Substitutions in a minibinder against a Cytophagales DUF1311 protein

The target was a DUF1311 domain-containing protein from Cytophagales: MPTLRAYLLLAGLLLTASLSFAQTQGQLNATAYARYQKADQVLNRTYQAILKQYRTDTLFIQNLNKAQRLWLQLRTADLRARYPEYESGHYGSFQPVCESDELTALTEARTRQLRIWLTGVPEGEMCTGSVKFVPEPKRK

The starting design was this 64-residue minibinder: MMTPRDKVMLAIQDAKLDAFFAGNTPESRRKAAEVAQASFDDKRGKLDDETLDQLQAYLDEFDE

Folding the sequences together gives this model.
Amino acid sequence: MPTLRAYLLLAGLLLTASLSFAQTQGQLNATAYARYQKADQVLNRTYQAILKQYRTDTLFIQNLNKAQRLWLQLRTADLRARYPEYESGHYGSFQPVCESDELTALTEARTRQLRIWLTGVPEGEMCTGSVKFVPEPKRK
Amino acid sequence: MMTPRDKVMLAIQDAKLDAFFAGNTPESRRKAAEVAQASFDDKRGKLDDETLDQLQAYLDEFDE
């Protein structure tokens, strides 16, 4: 009867599925790291745009540079607080994805904090500081 | 505790900020890239191939 053939086909499918899964872990790691790289590039472009737009406000620019350097160290520290360097074998093979995802989240949060200097605040805002006002947009 | 990878990444990122703060001119990027490359070279023996590739891609961003 065909029960041996069915068993061999099932065993072949299970082996093929296992090999496919092993191949995709490397791709999952690379994909997550690429997302982090893109988030970091967006942050860098945001920071550069602020430096350019506010270049005549030297006191602000100096304070922003100091804040950004401290934030870079905080990003690494927050990563290691979440994922400490425990002993070898503590983390599984998915750990690179987890760390890339955390870096992405931390980086995107910083970009959102910085974007206020590019978007500005509406006129009438009392807590403006160094942030520019934006004119009210035209209605259609 | 920072890993050797963390230390090199921070050095590259600080060098990028040096270039940005200096106006992001080709000269400022070249100077910053030299500092970043030195940090990478100092630690490369402690890093695996995947990490070396990732950091090299990051260093290449100085060229835009």

The site was mostly helical. The binder's first helix ran along the target from Thr76 and Arg80, past Leu72 and Arg69, to Tyr47 and Ile61, while its third helix met the target's Tyr33, Asp40 and Gln41. All structures were modeled, and every verdict on binding is a prediction, with nothing measured. Each variant carried substitutions in the binder and was compared with the reference, meaning the best design up to then, initially the starting one.

Asp18 to Gln presumably made the binder far inferior to the reference. Asp18, on the first helix, had formed a salt bridge with the target's Arg69. Glutamine can hydrogen bond but has no charge to pair with arginine, which may be why the variant could not be placed with confidence.

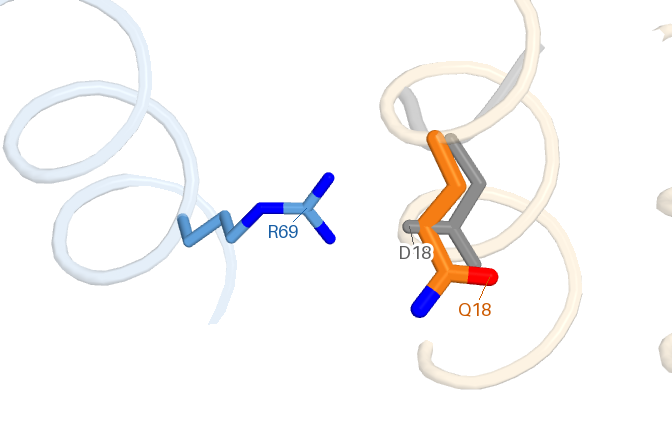
Asp18 to Gln laid onto the reference pose near Arg69, with the old side chain gray, the new one orange and target residues blue. Only one of the repeated predictions is pictured each time, with dashes for its possible hydrogen bonds; the text follows the consensus of the predictions, so the two can differ.

With Asp18 to Tyr, predicted binding was much weaker than for the reference. A bulky, neutral ring replaced the carboxylate facing the target's Arg69, and again no reliable pose emerged.

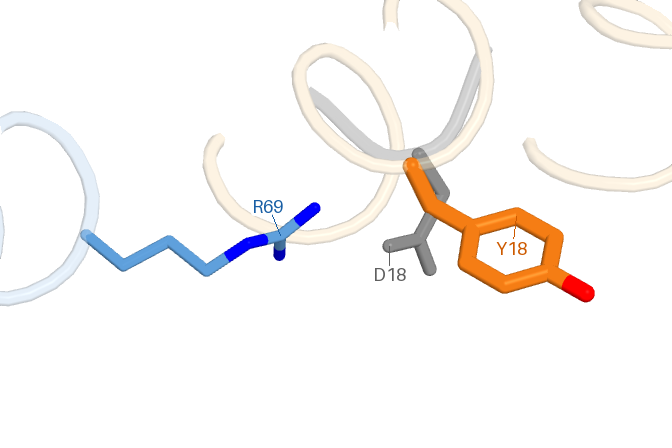
Asp18 to Tyr laid onto the reference pose, beside the target's Arg69.

Incorporating Asp14 to Asn and Phe21 to Leu was predicted to boost affinity greatly. Asn14 kept a backbone hydrogen bond to the target's Arg69 but gave up the salt bridge. At the end of the same helix, Phe21 had rested on the target's Ile61 and Asn65, whereas Leu21 met Leu51 and Asn65. The binder's Met9 also gained contact with the target's Tyr36. The smaller leucine may have let the helix seat better, but neither substitution was tested alone. Both went into the new reference.

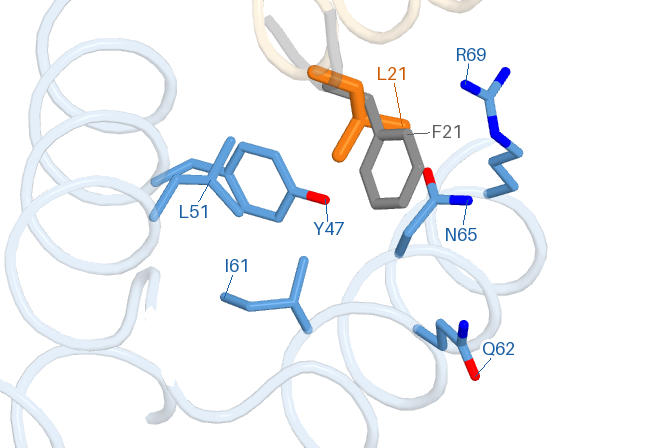
Phe21 to Leu, with the target's Tyr47, Leu51, Ile61, Gln62, Asn65 and Arg69.

Following Tyr58 to Gly, the complex showed improved predicted binding. Tyr58, on the third helix, had packed against and hydrogen bonded to the target's Asp40, while glycine made no lasting contact. Asp40 instead gained a hydrogen bond from the binder's Gln13 and a salt bridge with its Lys16, so the ring may have been obstructing better partners. The binder's Thr3 also reached the target's Arg80, and Asn14 lost its backbone bond. This variant became the reference.

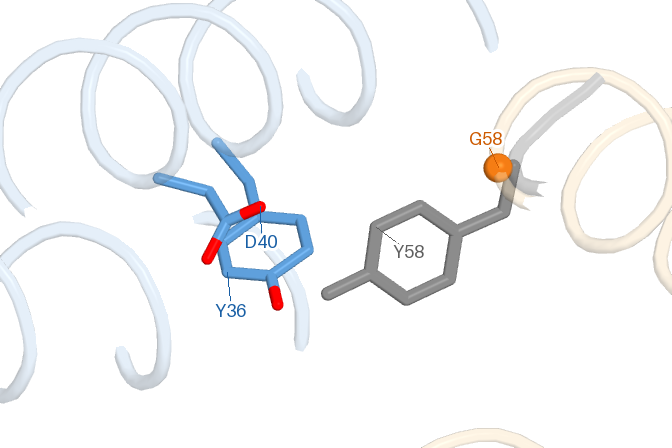
Tyr58 to Gly, with the target's Tyr36 and Asp40.

Carrying Gln13 to Phe and Leu17 to Met, the binder was severely impaired in modeled binding. Both sit midway along the first helix. Phe13 kept the target's Leu72 and reached Leu43 and Trp71, but could not hydrogen bond to Asp40. Met17 retained the target's Tyr47 and Arg69 while losing Gln68 and Leu72. Either the lost polar partner or the poorer fit at 17 could have been responsible.

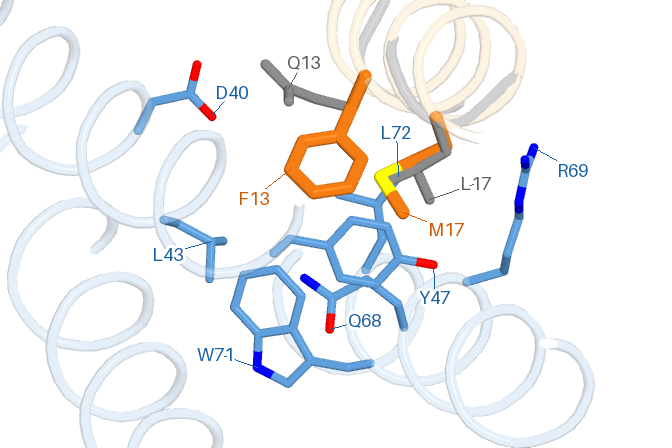
Gln13 to Phe and Leu17 to Met, with the target's Asp40, Leu43, Tyr47, Gln68, Arg69, Trp71 and Leu72.

Computed binding placed Gln13 to Glu plus Glu61 to Lys about level with the reference, which stayed. Glu13 still touched the target's Leu72 but replaced the hydrogen bond to Asp40 with a nearby like charge. On the third helix, changing Glu61 removed another negative charge near Asp40, along with a hydrogen bond to the target's Gln41. The effects may have offset each other.

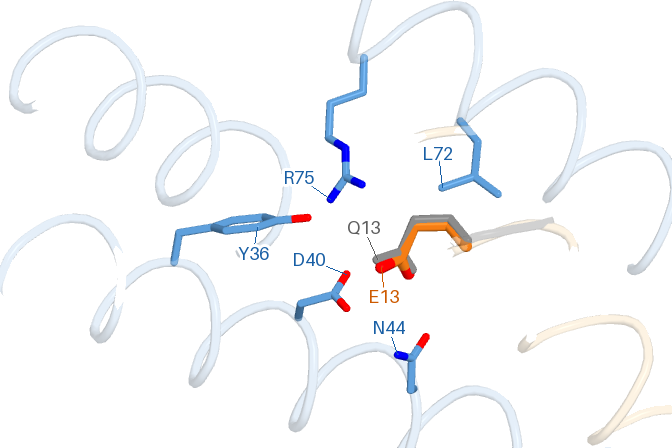
Gln13 to Glu, with the target's Tyr36, Asp40, Asn44, Leu72 and Arg75.

Phe20 to Leu with Ala57 to Leu presumably left the binder on par with the reference, and was not kept. Phe20 had covered the target's Asn44, Tyr47 and Gln48, but leucine reached only Gln48, which also lost its hydrogen bond with the binder's Asn24. Leu57 extended to the target's Tyr33 and Gln37, where alanine had only grazed the latter, and the binder's Glu61 bonded to Gln37. Third-helix gains may have balanced first-helix losses.

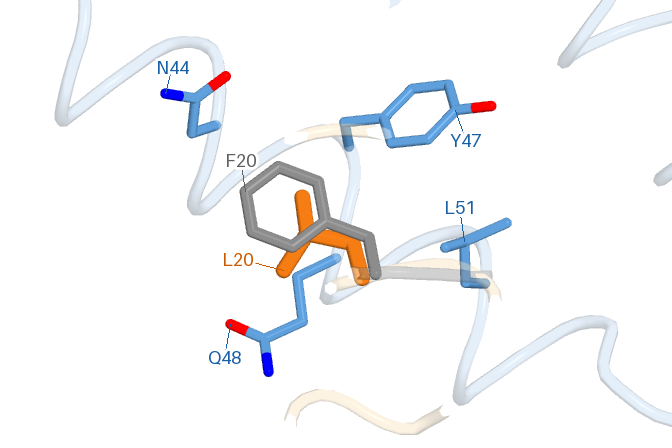
Phe20 to Leu, with the target's Asn44, Tyr47, Gln48 and Leu51.

Predicted binding strength for Asn14 to Trp seemed level with the reference. Asparagine had only brushed the target's Arg69 and Leu72. The large indole lay against both and Gln73, and hydrogen bonded to the Arg69 backbone. However, the binder's Lys16 lost the target's Asp40 and its Leu21 lost Leu51, perhaps canceling the gain. Asn14 stayed.

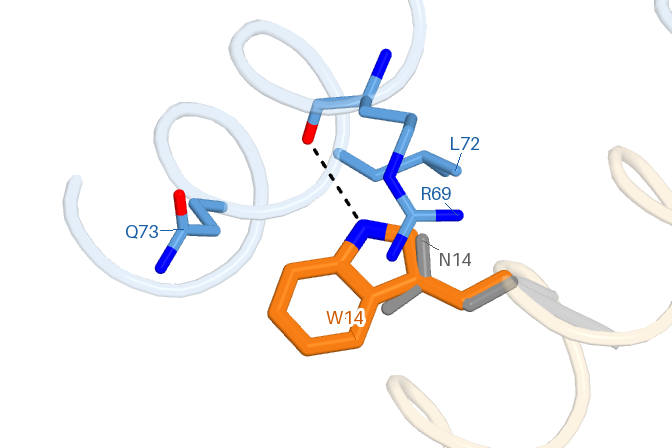
Asn14 to Trp, with the target's Arg69, Leu72 and Gln73.

Incorporating Leu10 to Arg and Phe20 to Tyr was expected to reduce affinity sharply. Leu10 had sat against the target's Leu72 and Gln73, whereas arginine found no stable partner. The binder adopted a different pose, with Tyr20 leaving the target's Tyr47 and Gln48, hydrogen bonding to Asp40 and Asn44, and touching Leu72. A charge beside a leucine or the added hydroxyl could have driven that shift.

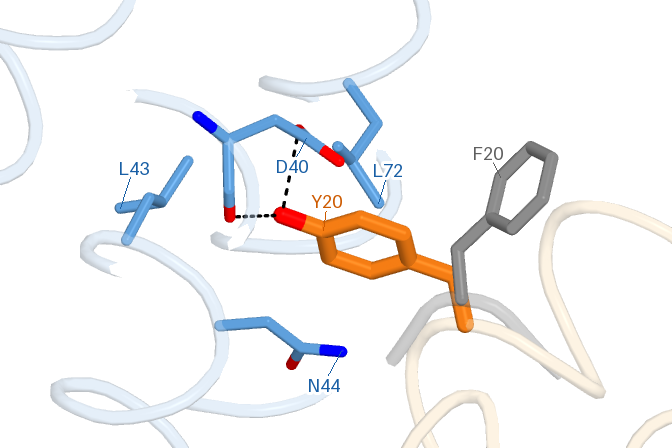
Phe20 to Tyr, with the old binder laid onto the new pose and the target's Asp40, Leu43, Asn44 and Leu72.

Following Met9 to Arg and Leu17 to Arg, modeled binding was badly impaired. Met9 had touched the target's Tyr36 and Leu103, and Leu17 had nestled among Tyr47, Gln68, Arg69 and Leu72. No dependable pose remained. Burying charge in these largely nonpolar spots, one beside an arginine, was probably costly, though the two effects could not be separated.

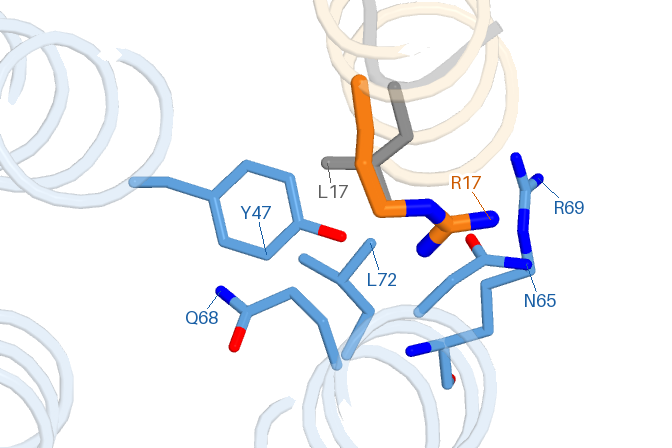
Leu17 to Arg laid onto the reference pose, with the target's Tyr47, Asn65, Gln68, Arg69 and Leu72.

Carrying Glu50 to Gln, the binder was essentially unchanged in predicted binding. Either side chain at this third-helix position packed against and hydrogen bonded to the target's Asn29, suggesting that this neutral partner needed no charge. Glu50 was retained.

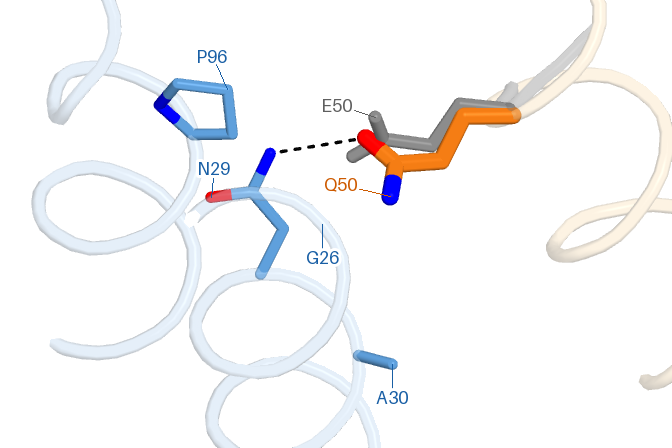
Glu50 to Gln, with the target's Gly26, Asn29, Ala30 and Pro96.

The prediction for Asp18 to Ala fell far below the reference. The salt bridge to the target's Arg69 was no longer possible, and the pose was uncertain. Since alanine is small, crowding was an unlikely cause, leaving the missing carboxylate as the common thread with glutamine and tyrosine.

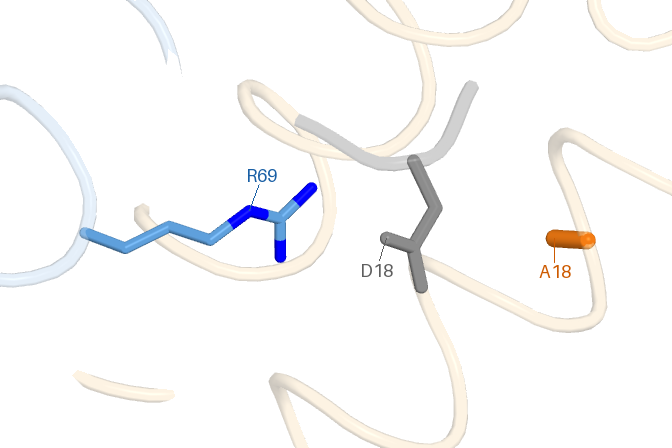
Asp18 to Ala laid onto the reference pose, beside the target's Arg69.

Gln54 to His presumably put the binder on par with the reference. Both side chains leaned from the third helix onto the target's Tyr33, and the imidazole ring apparently added nothing. Gln54 stayed.

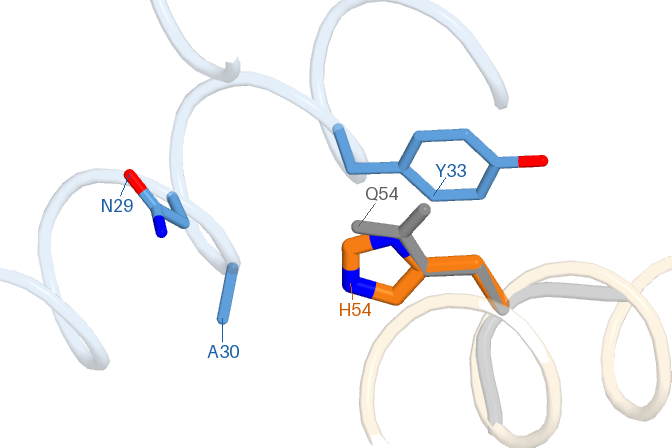
Gln54 to His, with the target's Asn29, Ala30 and Tyr33.

Computed binding for Lys16 to Gly with Asp18 to Arg was far weaker than for the reference. Together they removed the salt bridges to the target's Asp40 and Arg69, and no trustworthy pose was found. Arg18 would face a like charge and glycine can loosen a helix, but losing Asp18 might have sufficed.

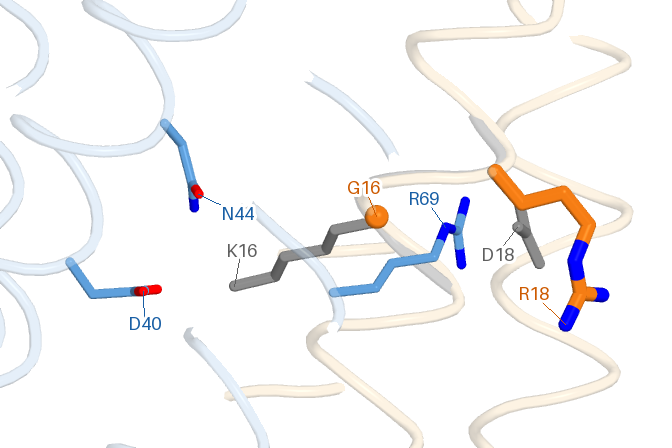
Lys16 to Gly and Asp18 to Arg laid onto the reference pose, with the target's Asp40, Asn44 and Arg69.

Incorporating Ala57 to Met was not expected to alter affinity appreciably. Like leucine earlier, methionine reached the target's Tyr33 and Gln37. The contacts did not explain why the added packing brought no gain, and Ala57 remained.

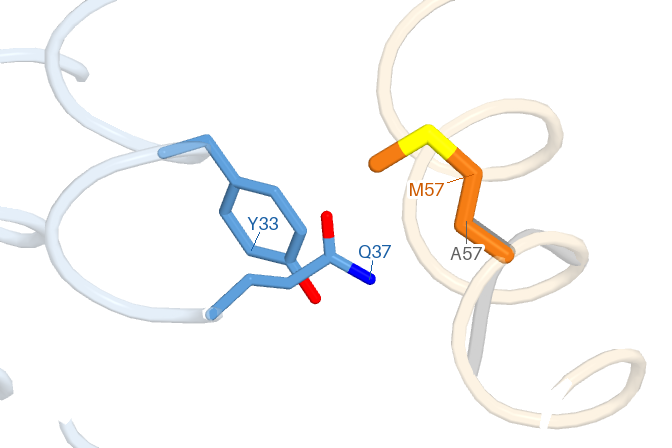
Ala57 to Met, with the target's Tyr33 and Gln37.

Following Arg5 to Phe, the complex showed stronger predicted binding. Arg5, near the start of the first helix, had scarcely reached the target's Tyr33, while phenylalanine packed against both Tyr33 and Leu103. A nonpolar ring plausibly suited that patch better than a flexible charged chain, even though the binder's Glu61 lost its hydrogen bond to the target's Gln41. Phe5 joined the reference.

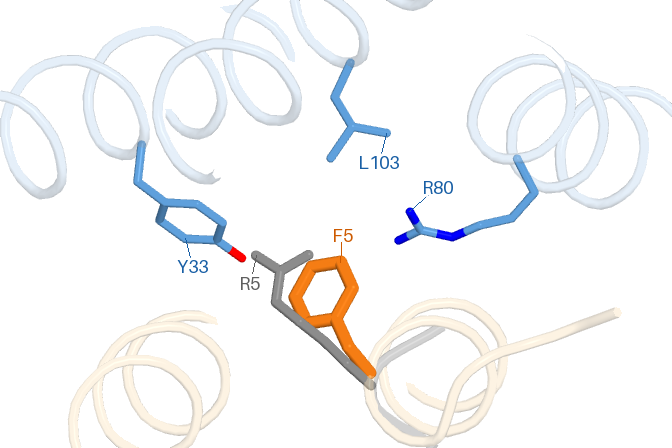
Arg5 to Phe, with the target's Tyr33, Arg80 and Leu103.

Carrying Lys16 to Gln, the binder was greatly impaired in predicted binding. The salt bridge with the target's Asp40 gave way to a hydrogen bond with Asn44. The binder's Phe5 also slipped off the target's Leu103, although Glu61 regained Gln41. The positive charge probably mattered, but the Trp14 variant had lost the same bridge at no net cost, so that may be only part of the explanation.

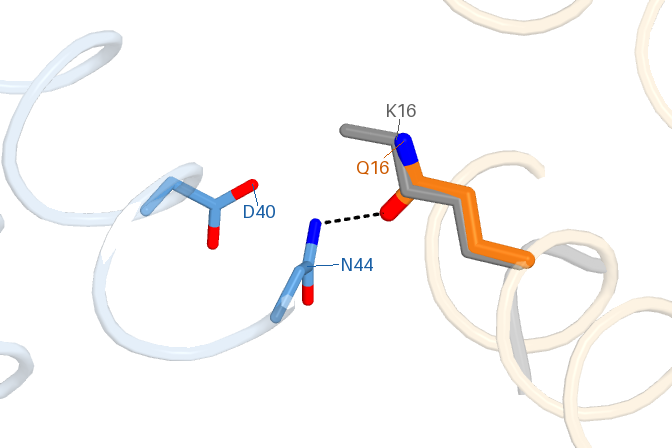
Lys16 to Gln, with the target's Asp40 and Asn44.

Modeling placed Gln13 to Ile below the reference. Isoleucine kept the target's Leu72 but could not bond to Asp40. Neighboring contacts shifted, with the binder's Leu17 losing the target's Leu72, Leu10 moving from Gln73 to Thr76, and Met9 gaining Leu103. Since the Glu13 variant had held level without the Asp40 bond, the cost may have come from a nonpolar side chain disturbing this partly polar spot.

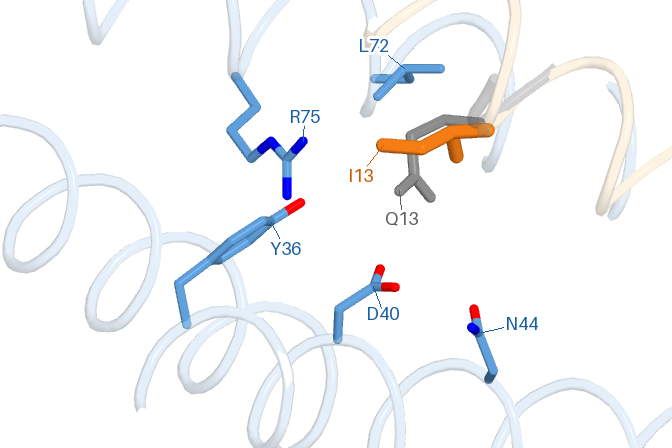
Gln13 to Ile, with the target's Tyr36, Asp40, Asn44, Leu72 and Arg75.

The best design overall carried Arg5 to Phe, Asp14 to Asn, Phe21 to Leu and Tyr58 to Gly. It had a confidently modeled interface and was predicted to bind far better than the starting design.

Its sequence was: MMTPFDKVMLAIQNAKLDAFLAGNTPESRRKAAEVAQASFDDKRGKLDDETLDQLQAGLDEFDE

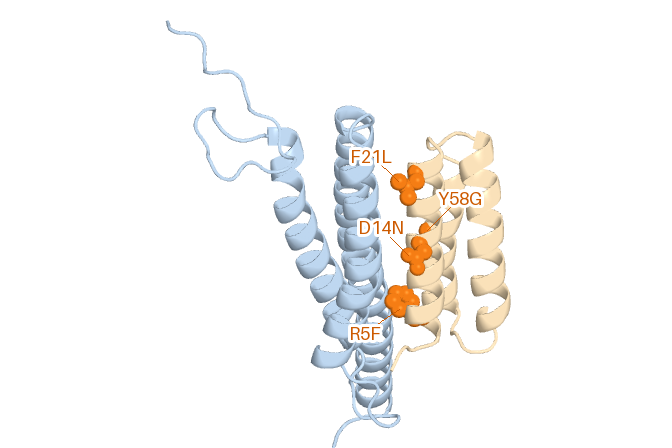
The final complex, with the target pale blue, the binder pale orange and the side chains that differ from the start as orange spheres.

For this target, the predictions favored an interface carried by the binder's first helix, with Asp18 facing the target's Arg69, and Lys16 and a polar residue at 13 facing its Asp40. They favored Phe5 against the target's Tyr33 and Leu103, and room at binder position 58. Nonpolar residues at binder positions 9, 10, 17 and 20, and Leu21 paired with Asn14, were also preferred, though that evidence came from combined substitutions. Binder positions 50, 54 and 57 tolerated the changes tried, and 14 accepted tryptophan. The changes to avoid were removing the charge at 16 or 18, making 13 hydrophobic and, less certainly, putting arginine into the nonpolar contacts at 9, 10 or 17.